# Mutating a nanobody against a DUF4087 protein

The target is a DUF4087 domain-containing protein from Alphaproteobacteria, possibly just one domain of it. Its binding site combines strands, loops and a little helix.

Target: MPGLSILFFLLASPLETRCGWLDNPSPANWWLTDRDGEWVLMLQGAHDRNGFIDAPWDTGAGDWVETNGSYGYGCGCFIGSVDPATGWATSVIRVQPLPLAQCRQDPALPPR

Starting nanobody: QVQLVETGGGLVQAGGSLRLSCAASGNISIFDVMGWYRQAPGKQRELVAAISDDGSAIYADSVQGRFTISRDNAKNAVYLQMNSLTPEDTAVYFCNAILLPDDARLGSDNYWGQGTQVTVSS

Predicted complex (target, then binder):
Amino acid sequence: MPGLSILFFLLASPLETRCGWLDNPSPANWWLTDRDGEWVLMLQGAHDRNGFIDAPWDTGAGDWVETNGSYGYGCGCFIGSVDPATGWATSVIRVQPLPLAQCRQDPALPPR
Amino acid sequence: QVQLVETGGGLVQAGGSLRLSCAASGNISIFDVMGWYRQAPGKQRELVAAISDDGSAIYADSVQGRFTISRDNAKNAVYLQMNSLTPEDTAVYFCNAILLPDDARLGSDNYWGQGTQVTVSS
């Protein structure tokens, strides 16, 4: 019986700062695209508990490009952790919107 | 230069409590995130708890319900109340603070304390 195989020791990952395109193209769908890839912050219908819903952020501190009503994208950072195997953010403690120029001028990011 | 100074470590019996404190010296903006890490001998440093400037907090699973992180933004200080301690909590505890720059391409600034020893005897 592999009963002990489900008792994983969950080390809390060190916090990282990741910056790039902050996408919300439709209700309850959020991710951040940085130089390393796309990191899911929220997907509609998924029961994640990474803290993104409760993370404080000032949506007025950055610019926002509306592509579908109020939905669209901006530039920003989050402080948290990720799982590269799944592409999910595993913790989000802070989100910081930034001016669009910060992402548009970054050659490591896809153009927008 | 900014320094983080931890206090409150020491020796305590299992089941006991300690309160760690950490404050920044120098002139610096209020940190965006402050937190506590710990490192036991032969182990990797691990996050214990973190708190944002508005008071939102996250905890490692191993300390959830026993430890409480809090901060005082006016003092640029962070605290860790540690209750129901066990020998597995024995480690050097490090204060950490993160200040996001105005320009994301510059990255964040990370500040670390020198650590304070917590020893929990059985």

Numbering runs sequentially along each chain, with no antibody scheme. All structures here are computed, and each effect on binding is a judgment from a modelled interface, never a measurement.

The nanobody starts with CDR1 and CDR2 against the target's I79, I93, R94 and P56. Its framework meets the target's A12–L15 loop, and CDR3 reaches from the target's T17 and C19 to Q102 and D106. Each candidate mutates the incumbent, the best design so far, and is compared with it.

## D102→Y/D103→N

In CDR3, D102 makes a backbone hydrogen bond to the target's Q102, and D103 rests against that glutamine. Is replacing both predicted to be enhancing, neutral or detrimental?

Detrimental. Y102 only brushes the target's L98 and Q102, and N103 hardly reaches Q102. The lost contacts may explain the decline, though neither mutation can be singled out.

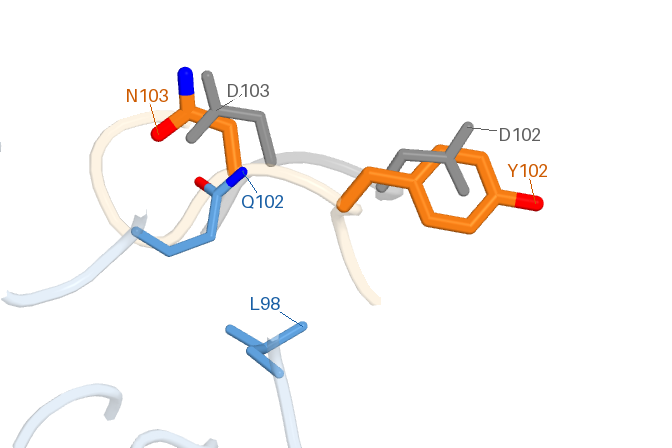
D102→Y/D103→N beside the target's L98 and Q102, with old side chains gray, new ones orange and target residues blue. Dashes in these pictures mark polar contacts in a single prediction; the description keeps to bonds found in a majority of the models.

## S56→K

S56 in CDR2 only grazes the target's D54, P56 and I93. Is lysine likely to make the nanobody stickier?

Yes, likely stickier, and this becomes the incumbent. K56 hydrogen-bonds to the backbone of the target's G51 and V92 and packs against G51 and I93. Its length probably lets it reach partners that serine cannot.

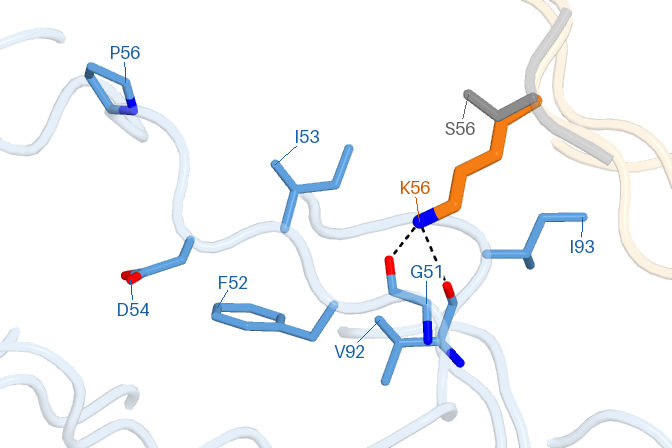
S56→K among the target's G51, D54, P56, V92 and I93.

## R105→T

R105 in CDR3 lies against the target's D106. Would you keep the threonine candidate or drop it?

Either way; predicted binding hardly shifts, so the incumbent stays. T105 just skims the target's Q102. The binder's L106 picks up the target's C19, Q102 and D106, while its D102 loses the bond to Q102 and its A104 leaves C19. These gains and losses may cancel.

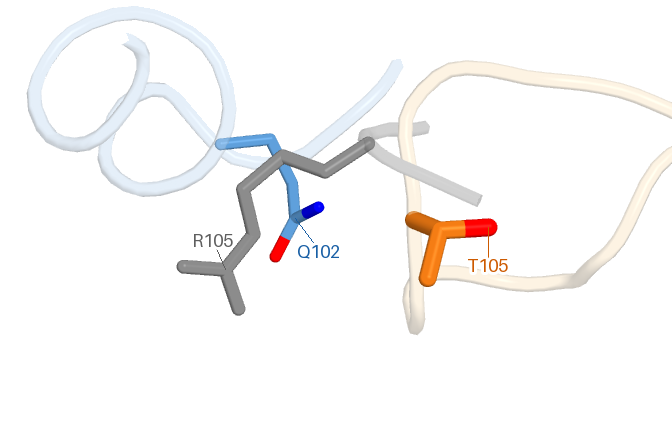
R105→T near the target's Q102, with the old binder laid onto the new pose.

## A50→M/I51→L

In CDR2, A50 lightly touches the target's L15 and I93, and I51 grazes I93. True or false: this candidate should bind less tightly than the incumbent?

True, it is predicted to bind far less tightly. M50 packs against the target's L15, and L51 still only grazes I93. The contacts do not explain the drop.

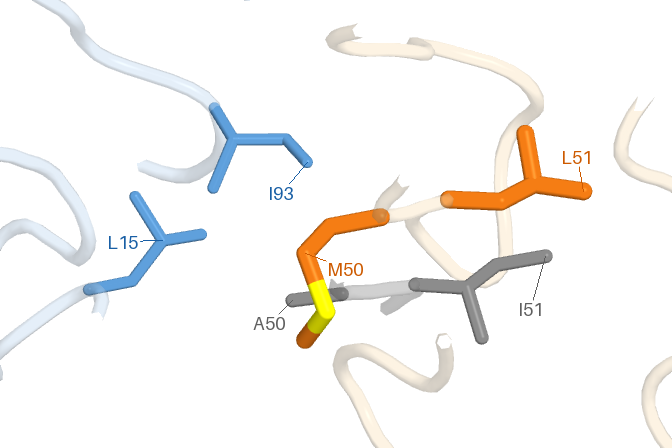
A50→M/I51→L near the target's L15 and I93.

## I58→E/A104→S

I58 in CDR2 rests on the target's I93. A104 in CDR3 touches the target's C19 and makes a backbone hydrogen bond to Q102. Should this candidate bind worse than the incumbent?

Yes, worse in the prediction. E58 hydrogen-bonds to the target's S91, and S104 holds no stable contact. The binder's P101 takes over C19, but its V33 leaves the target's I93 and its S108 loses a hydrogen bond to T17. The new contacts apparently cannot repay these losses.

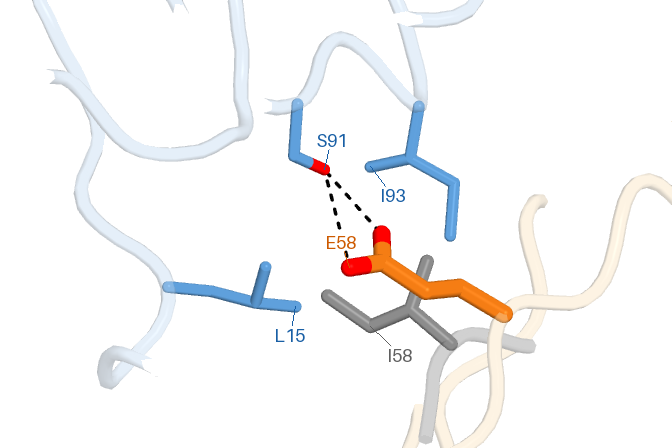
I58→E beside the target's L15, S91 and I93.

## I58→Y/I98→W

I58 covers the target's I93, while I98 in CDR3 sits on the target's I79. Is it correct to say that two aromatics here outperform the incumbent?

Incorrect; the candidate is predicted to underperform badly. It has no reliable modelled pose, so new contacts cannot be read. Either ring, or both, may be too bulky.

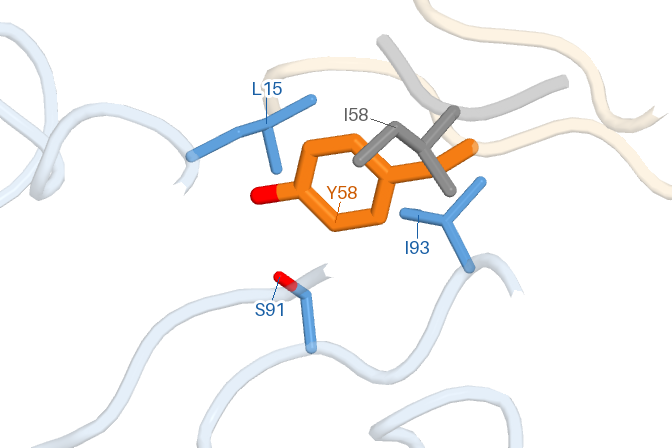
I58→Y near the target's L15, S91 and I93.

## I58→R

Here only I58, the partner of the target's I93, changes. How would you classify arginine's predicted effect on affinity?

Strongly detrimental. R58 hydrogen-bonds to the backbone of the target's N50 and packs against N50, S91 and I93, while the binder's V33 gains the target's R94. The added contacts do not account for the decline. Perhaps this spot suits a compact, nonpolar side chain.

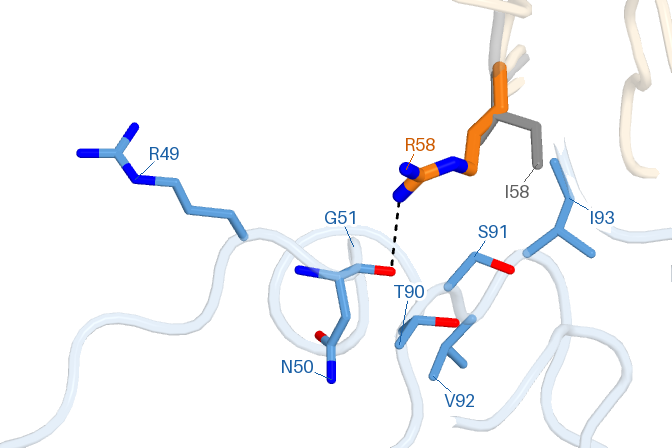
I58→R among the target's N50, S91 and I93.

## L100→E/R105→S

In CDR3, L100 packs against the target's I79 and Q96, and R105 against the target's D106. Is this pair likely to make the nanobody stickier?

No, likely much less sticky. E100 keeps I79 and forms a salt bridge with the target's R94, which the binder's V33 also touches, but it loses Q96. S105 has no lasting contact. Placing a charge against hydrophobic I79 may cost more than the bridge returns, although S105 could share the blame.

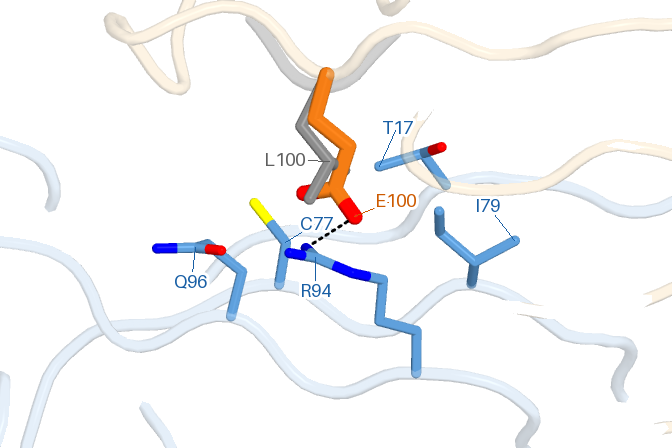
L100→E beside the target's I79, R94 and Q96.

## S52→D/K56→S

S52 in CDR2 grazes the target's I93. K56 bonds to the backbone of the target's G51 and V92 and packs against G51 and I93. Keep this candidate or drop it?

Drop it; predicted binding suffers greatly. S56 returns to faint contacts, and D52 only skirts the target's P56, I93 and R94, with no salt bridge. Undoing the earlier lysine gain probably explains part of the loss.

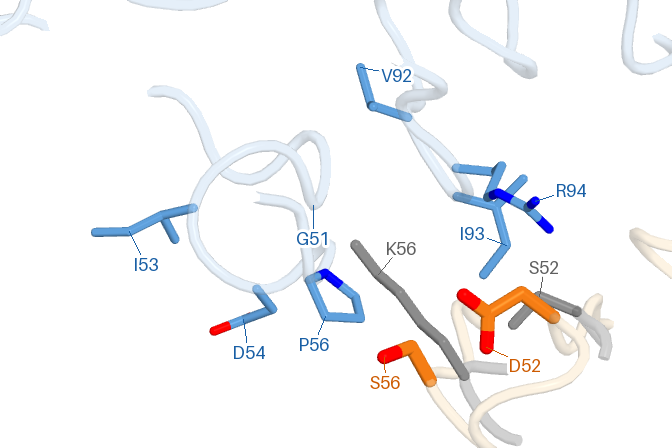
S52→D/K56→S near the target's G51, P56, V92, I93 and R94.

## D53→T/D102→W

D53 in CDR2 forms a salt bridge with the target's R94, and D102 makes a backbone hydrogen bond to the target's Q102. True or false: this candidate should bind less tightly?

True, it is predicted to bind less tightly. W102 preserves the backbone bond, but T53 scarcely reaches R94. The missing charge pair is the likelier cause, though it is not tested alone.

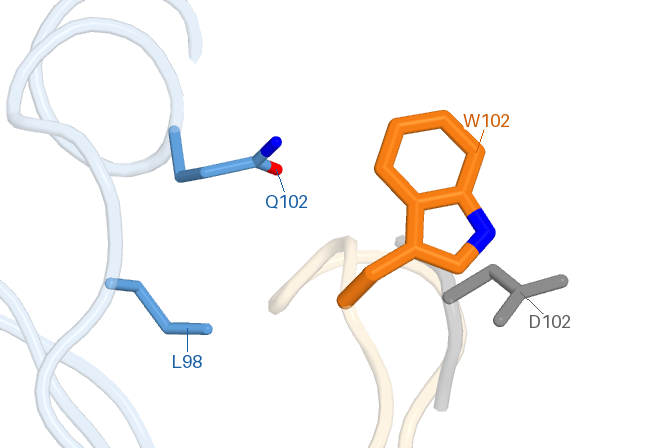
D102→W beside the target's L98 and Q102.

## V33→W

V33 in CDR1 nestles against the target's I79 and I93. Should tryptophan here bind worse than the incumbent?

Yes, far worse by prediction, and no trustworthy pose emerges. Valine probably fits a tight hydrophobic space that cannot hold an indole ring.

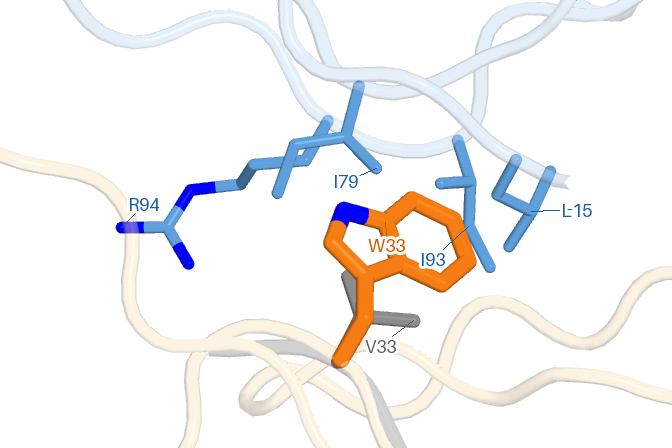
V33→W near the target's I79, I93 and R94, with the variant laid onto the earlier design's pose.

## I98→L

The binder's I98 leans on the target's I79. Is it correct to say that leucine outperforms it?

Incorrect; it is predicted to underperform. The binder's L98 still packs against I79, so the contacts leave the result unexplained. Isoleucine's branch near the backbone may fit better or steady the loop.

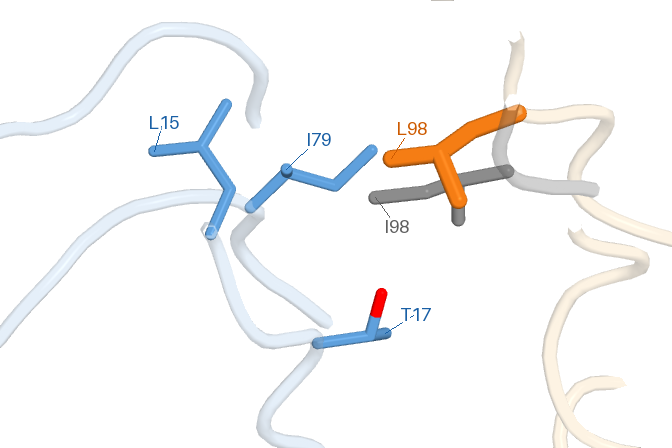
I98→L beside the target's L15, T17 and I79.

## R105→V/L106→K

R105 touches the target's D106, while its CDR3 neighbor L106 has no consistent target contact. Is this pair predicted to be enhancing, neutral or detrimental?

Enhancing, and it becomes the incumbent, with K56 retained. V105 packs against the target's C19 and Q102 and makes a backbone hydrogen bond to Q102, while the binder's A104 gives up C19. K106 makes no stable contact. Valine may seat the loop better, but lysine could contribute indirectly.

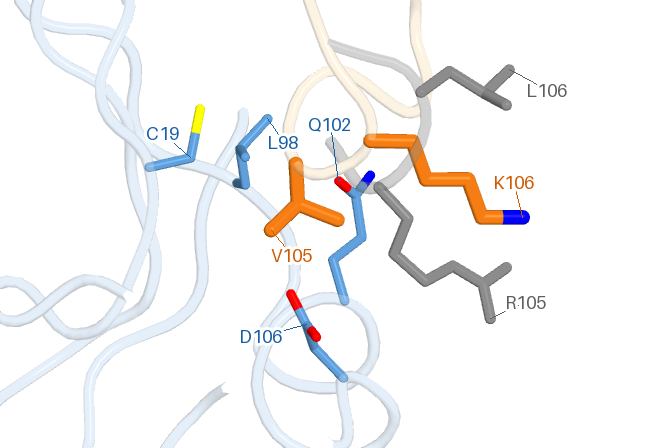
R105→V/L106→K near the target's C19, L98, Q102 and D106, with the old binder laid onto the new pose.

## S52→G/K56→E

S52 grazes the target's I93, and K56 now bonds to the backbone of the target's G51 and packs against G51 and I93. Is this candidate likely to be stickier?

No, likely far less sticky. G52 still grazes I93, and E56 only brushes the target's D54, P56 and I93. The binder's V105 shifts to the target's D106, losing C19 and its bond to Q102. Glutamate may be repelled by the target's D54, and glycine may loosen CDR2.

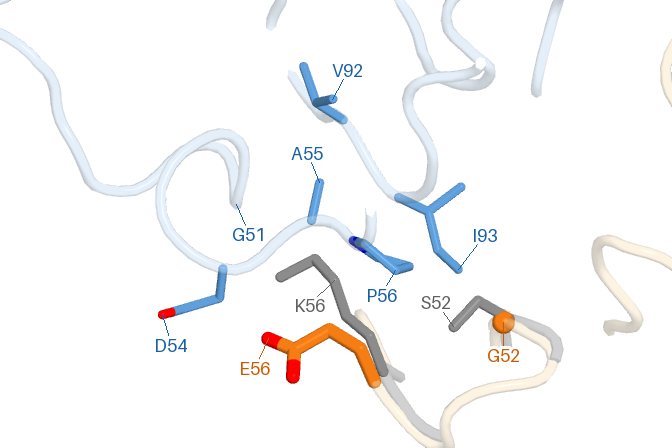
S52→G/K56→E near the target's G51, D54, P56 and I93.

## K56→E/L100→W

K56 holds the target's G51 and I93, and L100 lies on the target's I79 and Q96. Would you keep this candidate?

Drop it; predicted binding falls sharply. E56 packs against the target's D54 and P56, pairing acid with acid. W100 meets the target's T17, C77 and Q96 but leaves I79, and the binder's V105 loses C19 and its bond to Q102. Both candidates with E56 fare badly, which casts suspicion on it without isolating it.

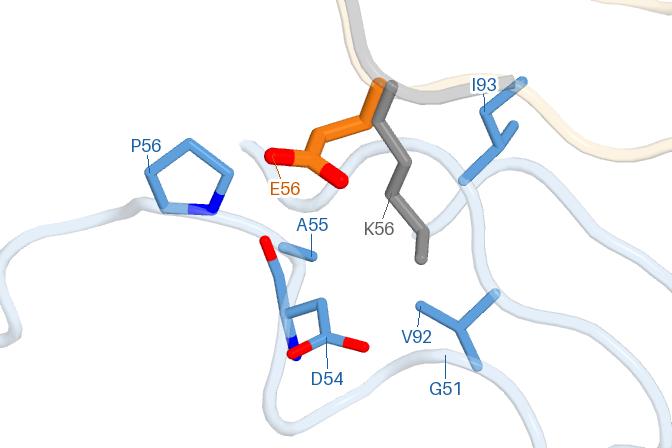
K56→E beside the target's G51, D54, P56 and I93.

## D54→F/K56→Y

The binder's D54 in CDR2 rests on the target's P56, and K56 bonds to the target's G51 and packs against G51 and I93. True or false: this candidate should bind less tightly?

False; it is predicted to bind more tightly and becomes the incumbent. F54 packs against the target's P56, W57 and R94, and Y56 spreads across G51, D54, A55, P56 and I93. The binder's S52 also gains R94. Aromatic rings pack well against proline, and their broad coverage plausibly outweighs the lost hydrogen bond. The credit belongs to the pair.

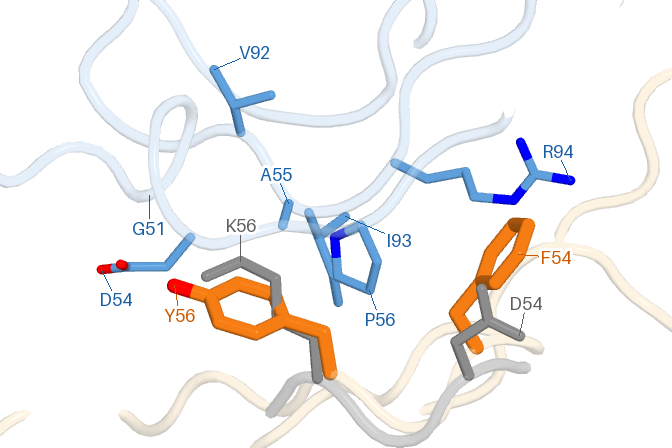
D54→F/K56→Y among the target's G51, D54, A55, P56, I93 and R94.

## A50→P/L100→E

A50 lightly touches the target's L15 and I93, and L100 packs against the target's I79 and Q96. Should this candidate bind worse than the incumbent?

Yes, it is expected to bind much worse. P50 packs against L15 and I93, and E100 again trades Q96 for a salt bridge with the target's R94. Among other shifts, the binder's S52 and F54 lose R94, and its D102 loses the bond to the target's Q102. Glutamate may draw R94 away from CDR2, or proline may distort the backbone.

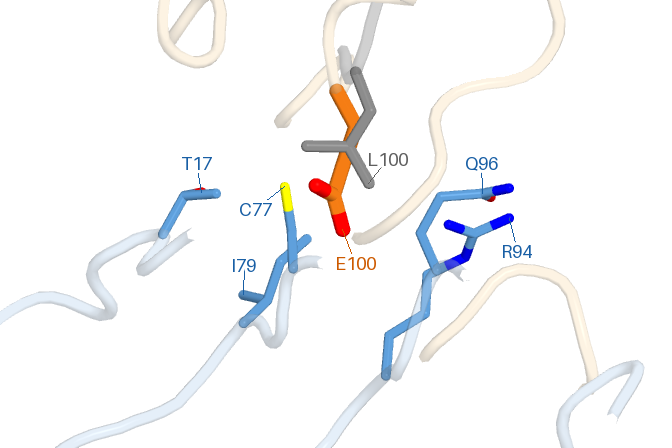
L100→E near the target's I79, R94 and Q96.

## V33→Y/F54→Y

V33 contacts the target's I79, I93 and R94, and F54 covers the target's P56, W57 and R94. Is it correct to say that two tyrosines outperform the incumbent?

Incorrect; they are predicted to underperform severely, with no dependable pose. Given the tryptophan result, crowding at position 33 is the likelier cause, though Y54 is not cleared.

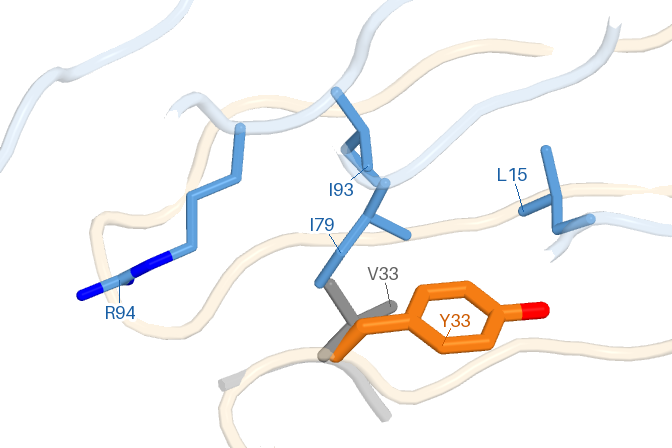
V33→Y near the target's L15, I79, I93 and R94.

## The resulting design

The best design carries D54→F/S56→Y/R105→V/L106→K relative to the start. It is predicted to bind far better than the starting nanobody, with a confidently modelled interface.

Final nanobody: QVQLVETGGGLVQAGGSLRLSCAASGNISIFDVMGWYRQAPGKQRELVAAISDFGYAIYADSVQGRFTISRDNAKNAVYLQMNSLTPEDTAVYFCNAILLPDDAVKGSDNYWGQGTQVTVSS

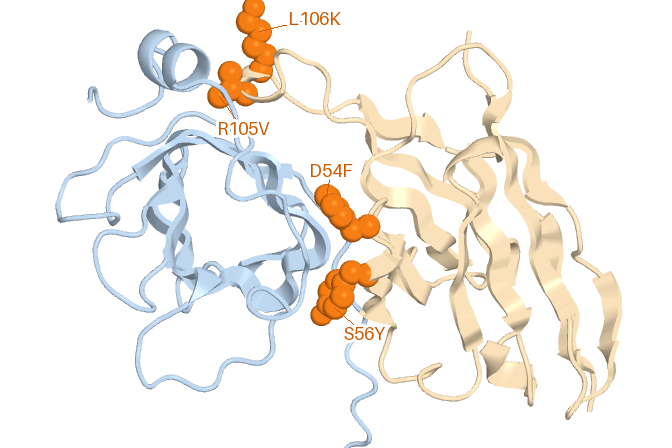
The final complex, with the target pale blue, the binder pale orange and side chains that differ from the start as orange spheres.

## What this target wants

The predictions favor compact hydrophobic side chains over the target's I79 and I93: the binder's V33, I58, I98 and L100. Around the target's P56 they favor the aromatic pair F54 and Y56, with lysine also beating serine at binder position 56. The binder's D32 and D53 supply salt bridges to the target's R94.

In CDR3, the favored design sets V105 against the target's C19, alongside K106, and bonds to the target's Q102 through the backbone at positions 102, 104 and 105. The binder's S108 hydrogen-bonds to the target's T17, and framework residues Y37 and L47 hold the target's A12–L15 loop, though none of these three is mutated here.

The clearest things to avoid, as modelled, are tryptophan at binder position 33, arginine at 58 and leucine at 98. Paired mutations also caution against tyrosine at 33, glutamate at 56 or 100, changes at 50 or 52, and losing the acid at 53. The predictions favor side chains that fit while preserving neighboring contacts, and a new hydrogen bond or salt bridge is no guarantee of improvement.